A tyrosine standing on a helix marks this site on the DUF5675 domain-containing protein from Acetobacteraceae, with acidic residues to one side and a hydrophobic patch nearby. Every structure and outcome here came from a prediction model's reading of the interface, and none from the bench.

Target: MADSVITYTRGNQYIRHIPYDKEGVAKPAAHGLVGTLTIGGYEFQTMERMDGYVHMNGDEDYTPSMMYWHSKYKSFVLNPWLGKDAEATKKKNILFHPASRPHHLEGCVGVGFFDAAGKLEDSKYCFDAIWNLMGGTAGDQTSKLTFLLRVVGQMKAKSACTPFSP

Starting minibinder, 83 residues: MNRFARYVPKEFESEEEFENFVKVVKEVYEKVKGLSKKEITEESVSRKHFLYLLMGGSAKDFEKYARRKLKKGLFFNGDEFDD

The two are predicted to dock like this:
Amino acid sequence: MADSVITYTRGNQYIRHIPYDKEGVAKPAAHGLVGTLTIGGYEFQTMERMDGYVHMNGDEDYTPSMMYWHSKYKSFVLNPWLGKDAEATKKKNILFHPASRPHHLEGCVGVGFFDAAGKLEDSKYCFDAIWNLMGGTAGDQTSKLTFLLRVVGQMKAKSACTPFSP
Amino acid sequence: MNRFARYVPKEFESEEEFENFVKVVKEVYEKVKGLSKKEITEESVSRKHFLYLLMGGSAKDFEKYARRKLKKGLFFNGDEFDD
């Protein structure tokens, strides 16, 4: 089994989005740190929920991390917590999963490509692509693939970032 | 301004032919999904091509793949996330 390396690099820009409920009332603004995800020389964009959630340690390798089908998200996801320390750190719920706006993420990371309006697009397709790049079989909802996740950079406070300009 | 321009399918003989294909994608999408939930541009179609290649697709078959997905209303699945 060949071990793939996926590198997640945190940037210094953020996305801000104000969601609205069904009654048209604004909810608190949600913020996502913009970054990149690379595998096999291919680069994807990311959005990691800020706003006080627990985050992955930066400048750290997570191995073995696992990629698998997640029924809730109806997508493949990346799970950096698959080791002996997951129980001790309370970080086992941090996932990379599909999203288009920061409020879709509760301490998690979305992967996609931002459009001109700052919406993260093609998120589920990006996970399908990553699954294939890791050697996964299309539509295989039972297998799990291991990889090394390299996280570069620490999570930053919004005040240390500038607004994202797509 | 197309960030994915280097991935434009080679089966199109000109930029004009590709632009016409993008117009067809837009027309079919609007027919299947109703009016405009998403702006469809050369960039967004090229991005689909890039991801199709990464998912193991053959470059020569992209137009056929795209037309099939459009008929099923599946070409823009990533747009199914709600608030």

That tyrosine was the target's Y125. The binder's third helix lay against it, with L51 and M55 packing on the tyrosine while R47 and K48 formed salt bridges to the target's D122. Below, mutations are always in the binder, and the partners they touch belong to the target.

The first candidate combined L54S, M55K and G56L. L54 had packed against the target's Y42, F44, A129 and L133, M55 against Y125, D128 and A129, and G56 had grazed N132. It ranked far worse than the start, with no reliable pose. Making two adjacent hydrophobic contacts polar was the likely cause.

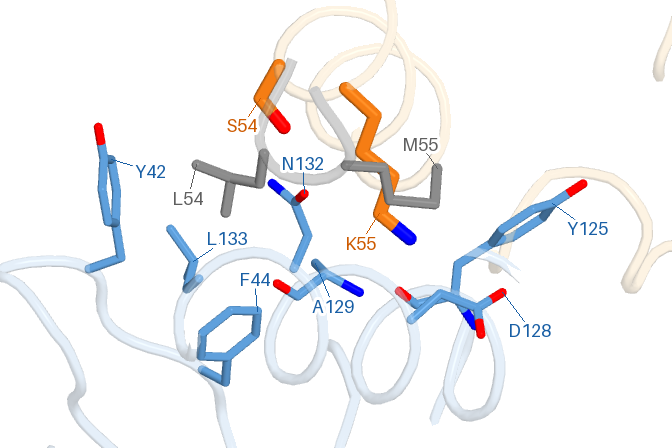
L54S and M55K overlaid on the earlier pose near Y42, F44, Y125 and L133, with old side chains gray, new ones orange and target residues blue. These views use one predicted model apiece and draw its polar contacts as dashes; the text goes by what most predictions agree on, which may be fewer bonds.

V28T, S58K and L70I changed residues with no steady target contact. The ranking was essentially unchanged, and the start was retained. The replacements also stayed clear of the target.

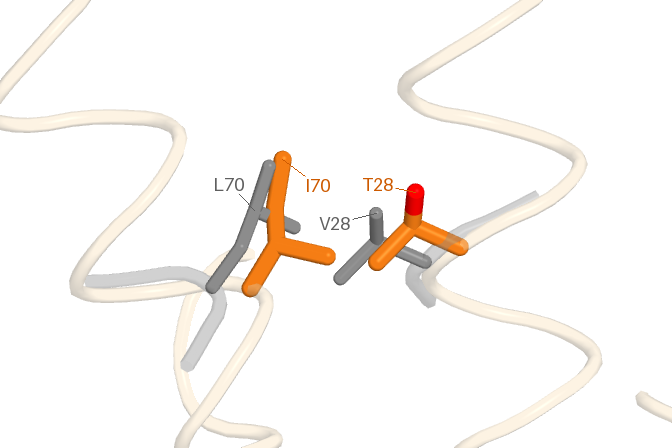
V28T and L70I, with no target residue close enough to draw.

Next came K48G, L54Q and F81P. K48 had bridged to D122 and leaned on Y125, L54 had covered the hydrophobic patch, and F81 had touched P98, A99 and H104. This was a much poorer predicted binder and could not be docked with confidence. Any of the three substitutions could have contributed.

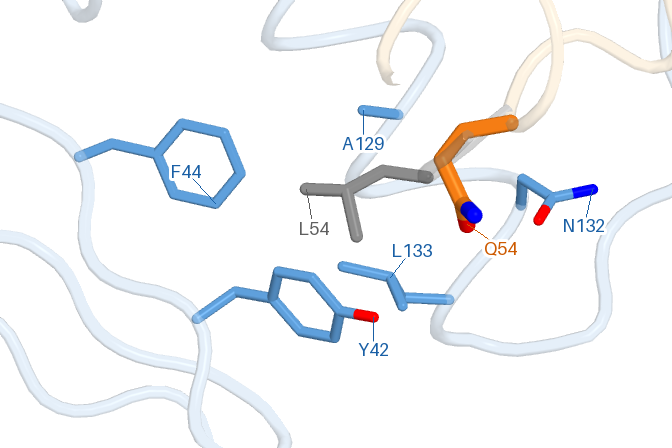
L54Q beside the target's Y42, F44, A129, N132 and L133.

E27R and K69L replaced residues in the second and fourth helices, neither in steady contact. Predicted affinity increased, making this the best design so far. L69 now packed on Y125, plausibly giving the ring a better nonpolar neighbor, while R27 touched nothing. The binder's acidic tail also gained salt bridges to the target's K119 and K124.

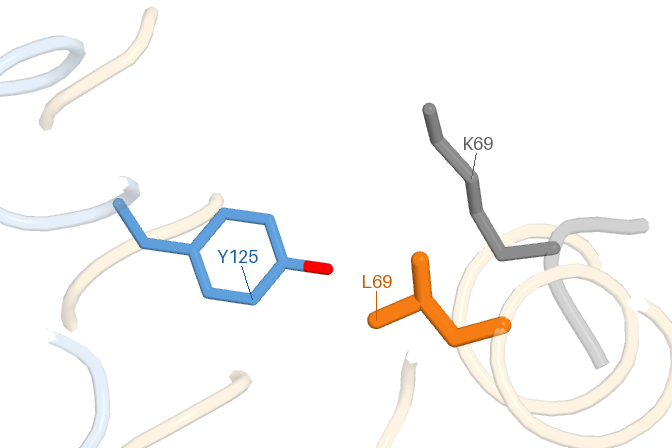
K69L next to the target's Y125.

L69A and L74S altered two partners of Y125, the first packing on it and the second hydrogen-bonding through its backbone. The candidate ranked worse. S74 kept the backbone bond, but A69 no longer reached the tyrosine, and the binder's D79 lost its bridge to K119. The shorter side chain at 69 seemed the likelier culprit.

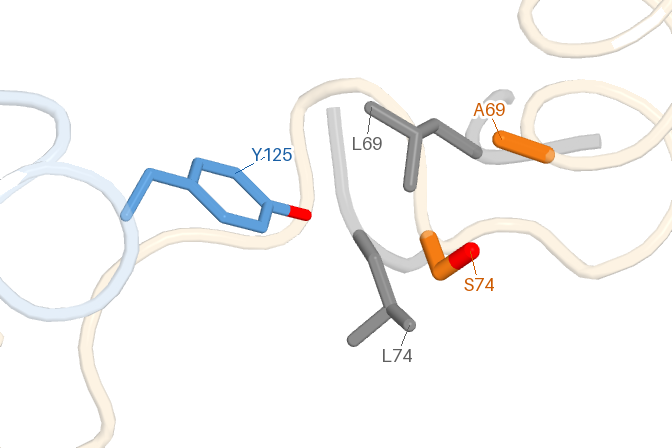
L69A and L74S around the target's Y125.

L54D was paired with L74I, at the hydrophobic patch and the backbone bond to Y125 respectively. Predicted affinity decreased sharply, and no dependable pose emerged. Burying a carboxylate against nonpolar residues would be costly, probably more so than exchanging leucine for isoleucine.

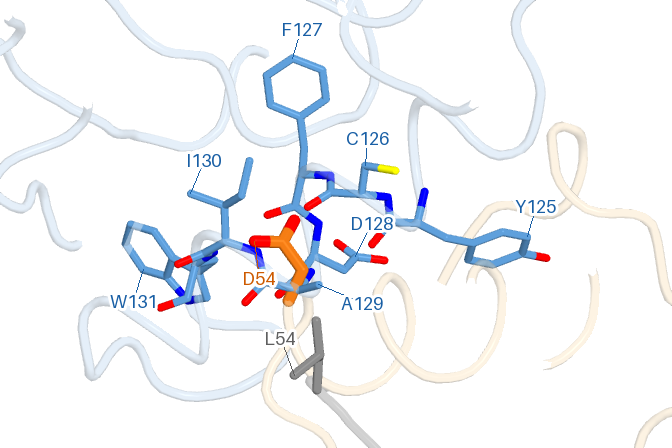
L54D overlaid on the earlier pose, beside the target's Y125 through W131.

Y7W and R47L followed. Y7 had only brushed Y42, E43 and F113, whereas R47 had packed on F113, E121 and D122 and formed a salt bridge with D122. The result ranked far worse, its placement uncertain. Leucine could not replace the charge pairing, though the bulkier tryptophan may also have interfered.

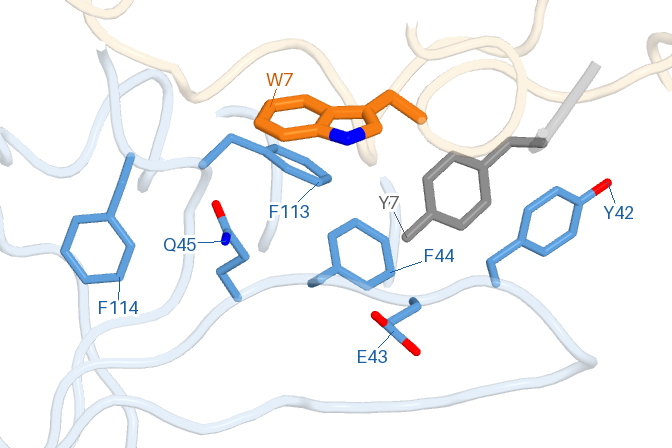
Y7W overlaid on the earlier pose near the target's Y42, E43, Q45 and F113.

In E11M, K38R and E80D, the old E11 had packed on Y42, K38 had no steady partner at this stage, and E80 had bridged to K124. This better predicted binder became the best design so far. M11 stayed on Y42, R38 paired with D115 and E121 despite the nearby positive K119, and D80 lost contact. The binder's Y7 and V8 also engaged E43 and Y42. Either the arginine or a snugger first helix could have accounted for the gain.

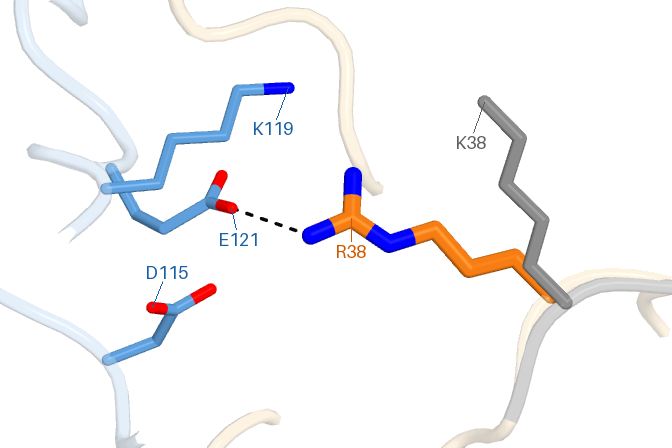
K38R among the target's D115, K119 and E121.

Another candidate joined L54S, on the hydrophobic patch, to D79L, at a tail position by then without steady contact. It ranked far worse. S54 kept Y42 and the backbone bond to N132 but let go of F44, A129 and L133, while L79 picked up P98. Serine was presumably too small and polar to cover the patch.

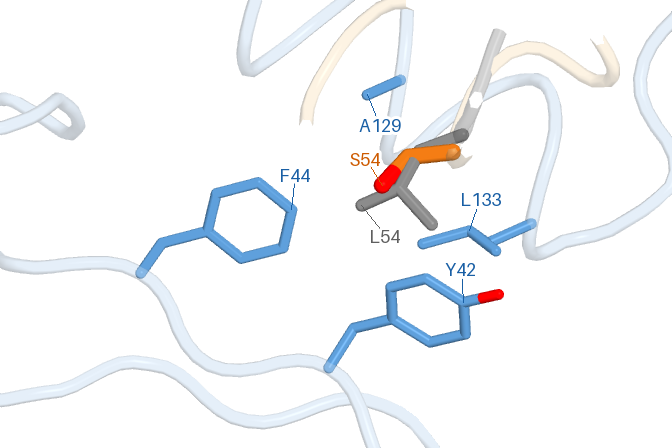
L54S facing the target's Y42, F44, A129 and L133.

R38K and N77D exchanged the arginine bridging D115 and E121 and an asparagine with no steady partner. Predicted affinity decreased. K38 held E121 but not D115, and the binder's Y7 lost its bonds to E43 and Q45. D77 hydrogen-bonded to the backbone of D122, S123 and K124, but also brought its negative charge close to D122, which may have offset those bonds.

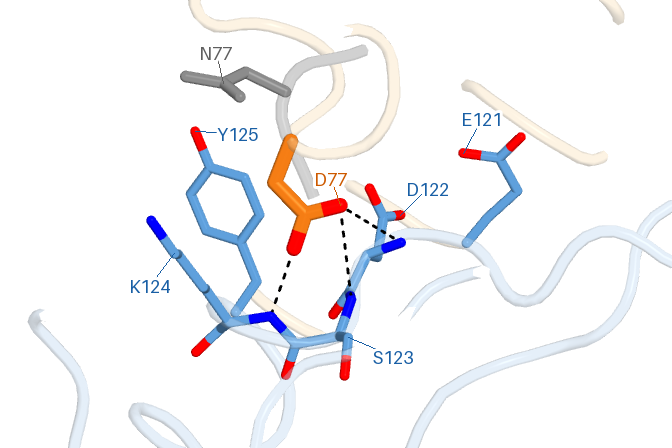
N77D beside the target's E121 through Y125.

F50N and F75K replaced two phenylalanines, one packed on F113 and the other just grazing D122. The candidate was a far poorer predicted binder, with no convincing pose. Losing aromatic packing on F113 was a plausible reason, although F75 may have supported the binder's own fold.

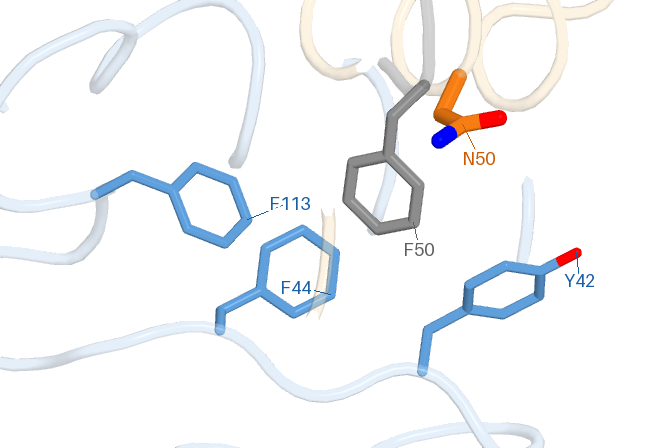
F50N near the target's Y42, F44 and F113.

R47L returned alongside D82S. R47 still bridged to D122, while D82 lay at the fringe of S100, H104 and K119. The pair ranked far worse and yielded no trustworthy pose. Two such results with different companion mutations pointed toward the arginine, without isolating it.

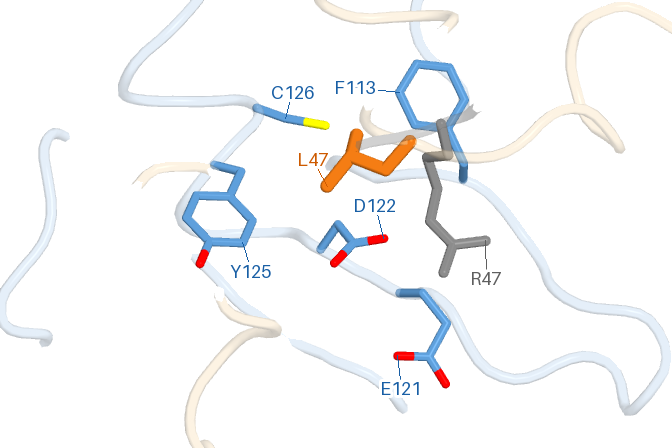
R47L near the target's F113, E121, D122 and Y125.

K10P, R38K and L69K came together. K10 had skimmed G40, G41 and Y42, R38 had paired with D115 and E121, and L69 was by now only lightly touching Y125. Predicted affinity decreased greatly. P10 packed on Y42 and K69 hydrogen-bonded to Y125, but K38 had no steady partner, and the binder's F4 and Y7 lost contacts. Proline may have distorted the first helix, compounding the lost salt bridges.

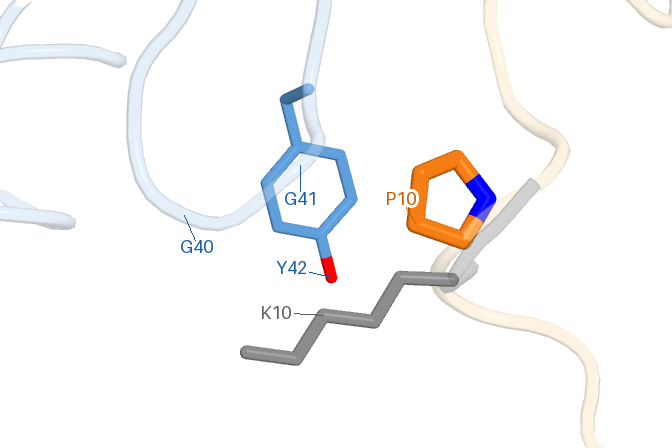
K10P beside the target's G40, G41 and Y42.

D79I and D82V swapped two tail aspartates, the first without steady contact and the second barely reaching S100, H104 and K119. This ranked far worse. Yet I79 packed on P98, A99, S100 and K124, and V82 brushed H103 and H104. Y7 again lost its hold on E43 and Q45, so the tail may have gained its packing at the first helix's expense.

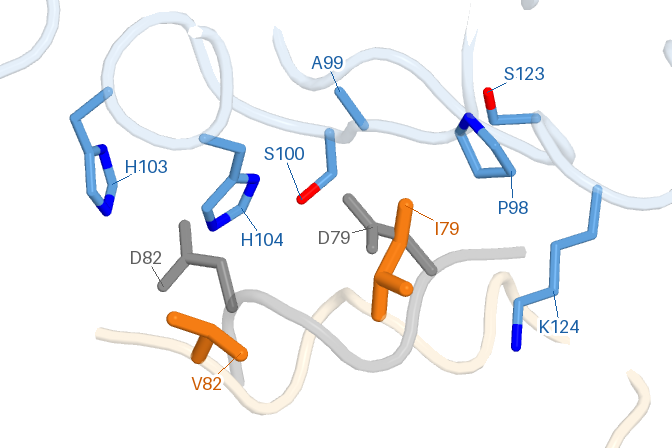
D79I and D82V near the target's P98, S100, H103, H104 and K124.

P9K and G78Q changed residues that had glanced off G41 and K124, respectively. The candidate ranked better and was carried forward as the best design so far. Q78 packed on D122 and hydrogen-bonded to it, as a neutral amide can without charge repulsion. K9 made no steady contact, but removing proline may have relaxed the first helix, where K10 now bridged to the target's E43 and Y7 hydrogen-bonded to it.

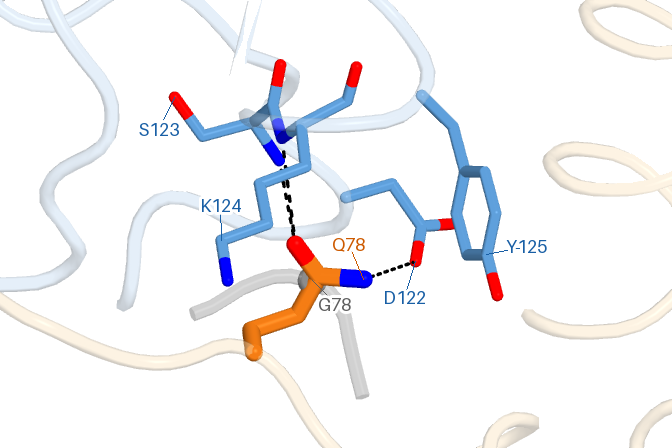
G78Q beside the target's D122, S123, K124 and Y125.

F50W and M55F enlarged the residues lying on F113 and on Y125, D128 and A129. Predicted affinity decreased steeply, and the model found no secure placement. Both replacements were hydrophobic, which suggested that size or shape was the problem at one or both positions.

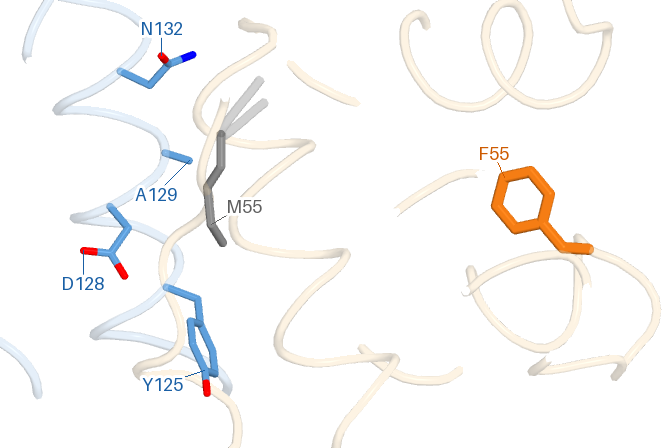
M55F overlaid on the earlier pose near the target's Y125, D128, A129 and N132.

Y7R, M11F and Q78D were tested together. Y7 had bonded to E43 and packed on Q45 and F113, M11 had rested on Y42 and E43, and Q78 had held D122. The ranking barely moved, and the mutations were not kept. R7 bridged to E43 and F11 extended to G41, but D78 left D122, while F50 and L54 lost F113 and L133. Gains and losses apparently canceled.

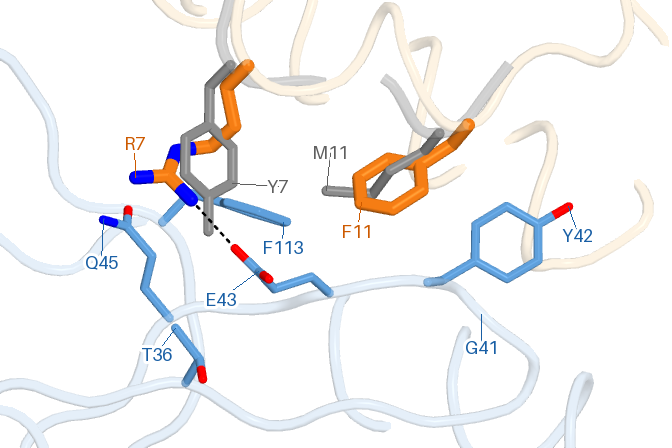
Y7R and M11F near the target's G41, Y42, E43, Q45 and F113.

The best design overall carried P9K, E11M, E27R, K38R, K69L, G78Q and E80D. It ranked far better than the start, with a confidently predicted interface.

Final sequence: MNRFARYVKKMFESEEEFENFVKVVKRVYEKVKGLSKREITEESVSRKHFLYLLMGGSAKDFEKYARRLLKKGLFFNQDDFDD

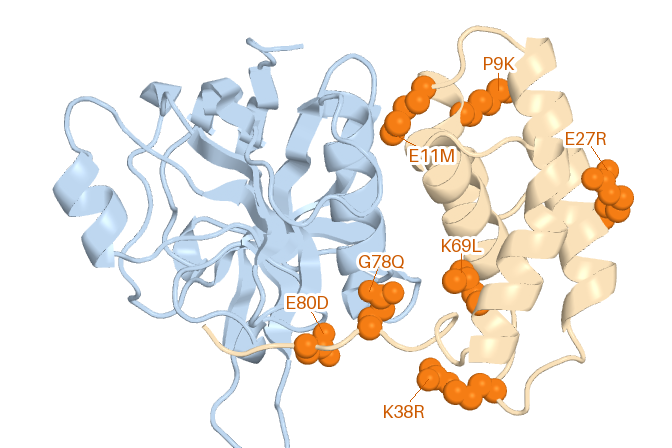
The final complex, with the target pale blue, the binder pale orange and side chains changed from the start as orange spheres.

The predictions favored a binder anchored by its third helix. That meant leucine at 54 on the target's Y42, F44, A129 and L133, phenylalanine at 50 on F113, L51 and M55 against Y125, and positive side chains at 47 and 48 for D122. Around that core they favored leucine at 69 on Y125, a neutral hydrogen-bonding glutamine at 78, and a proline-free stretch at 9 and 10, with Y7, K10 and M11 meeting Y42 and E43. Arginine at 38 accompanied a gain, but its salt bridges were absent from the final model.

The changes to avoid, all inferred from combined mutations, were polar or charged residues at 54, leucine at 47, polar or bulkier replacements at 50 and 55, an added acid beside D122, and hydrophobic substitutions in the acidic tail.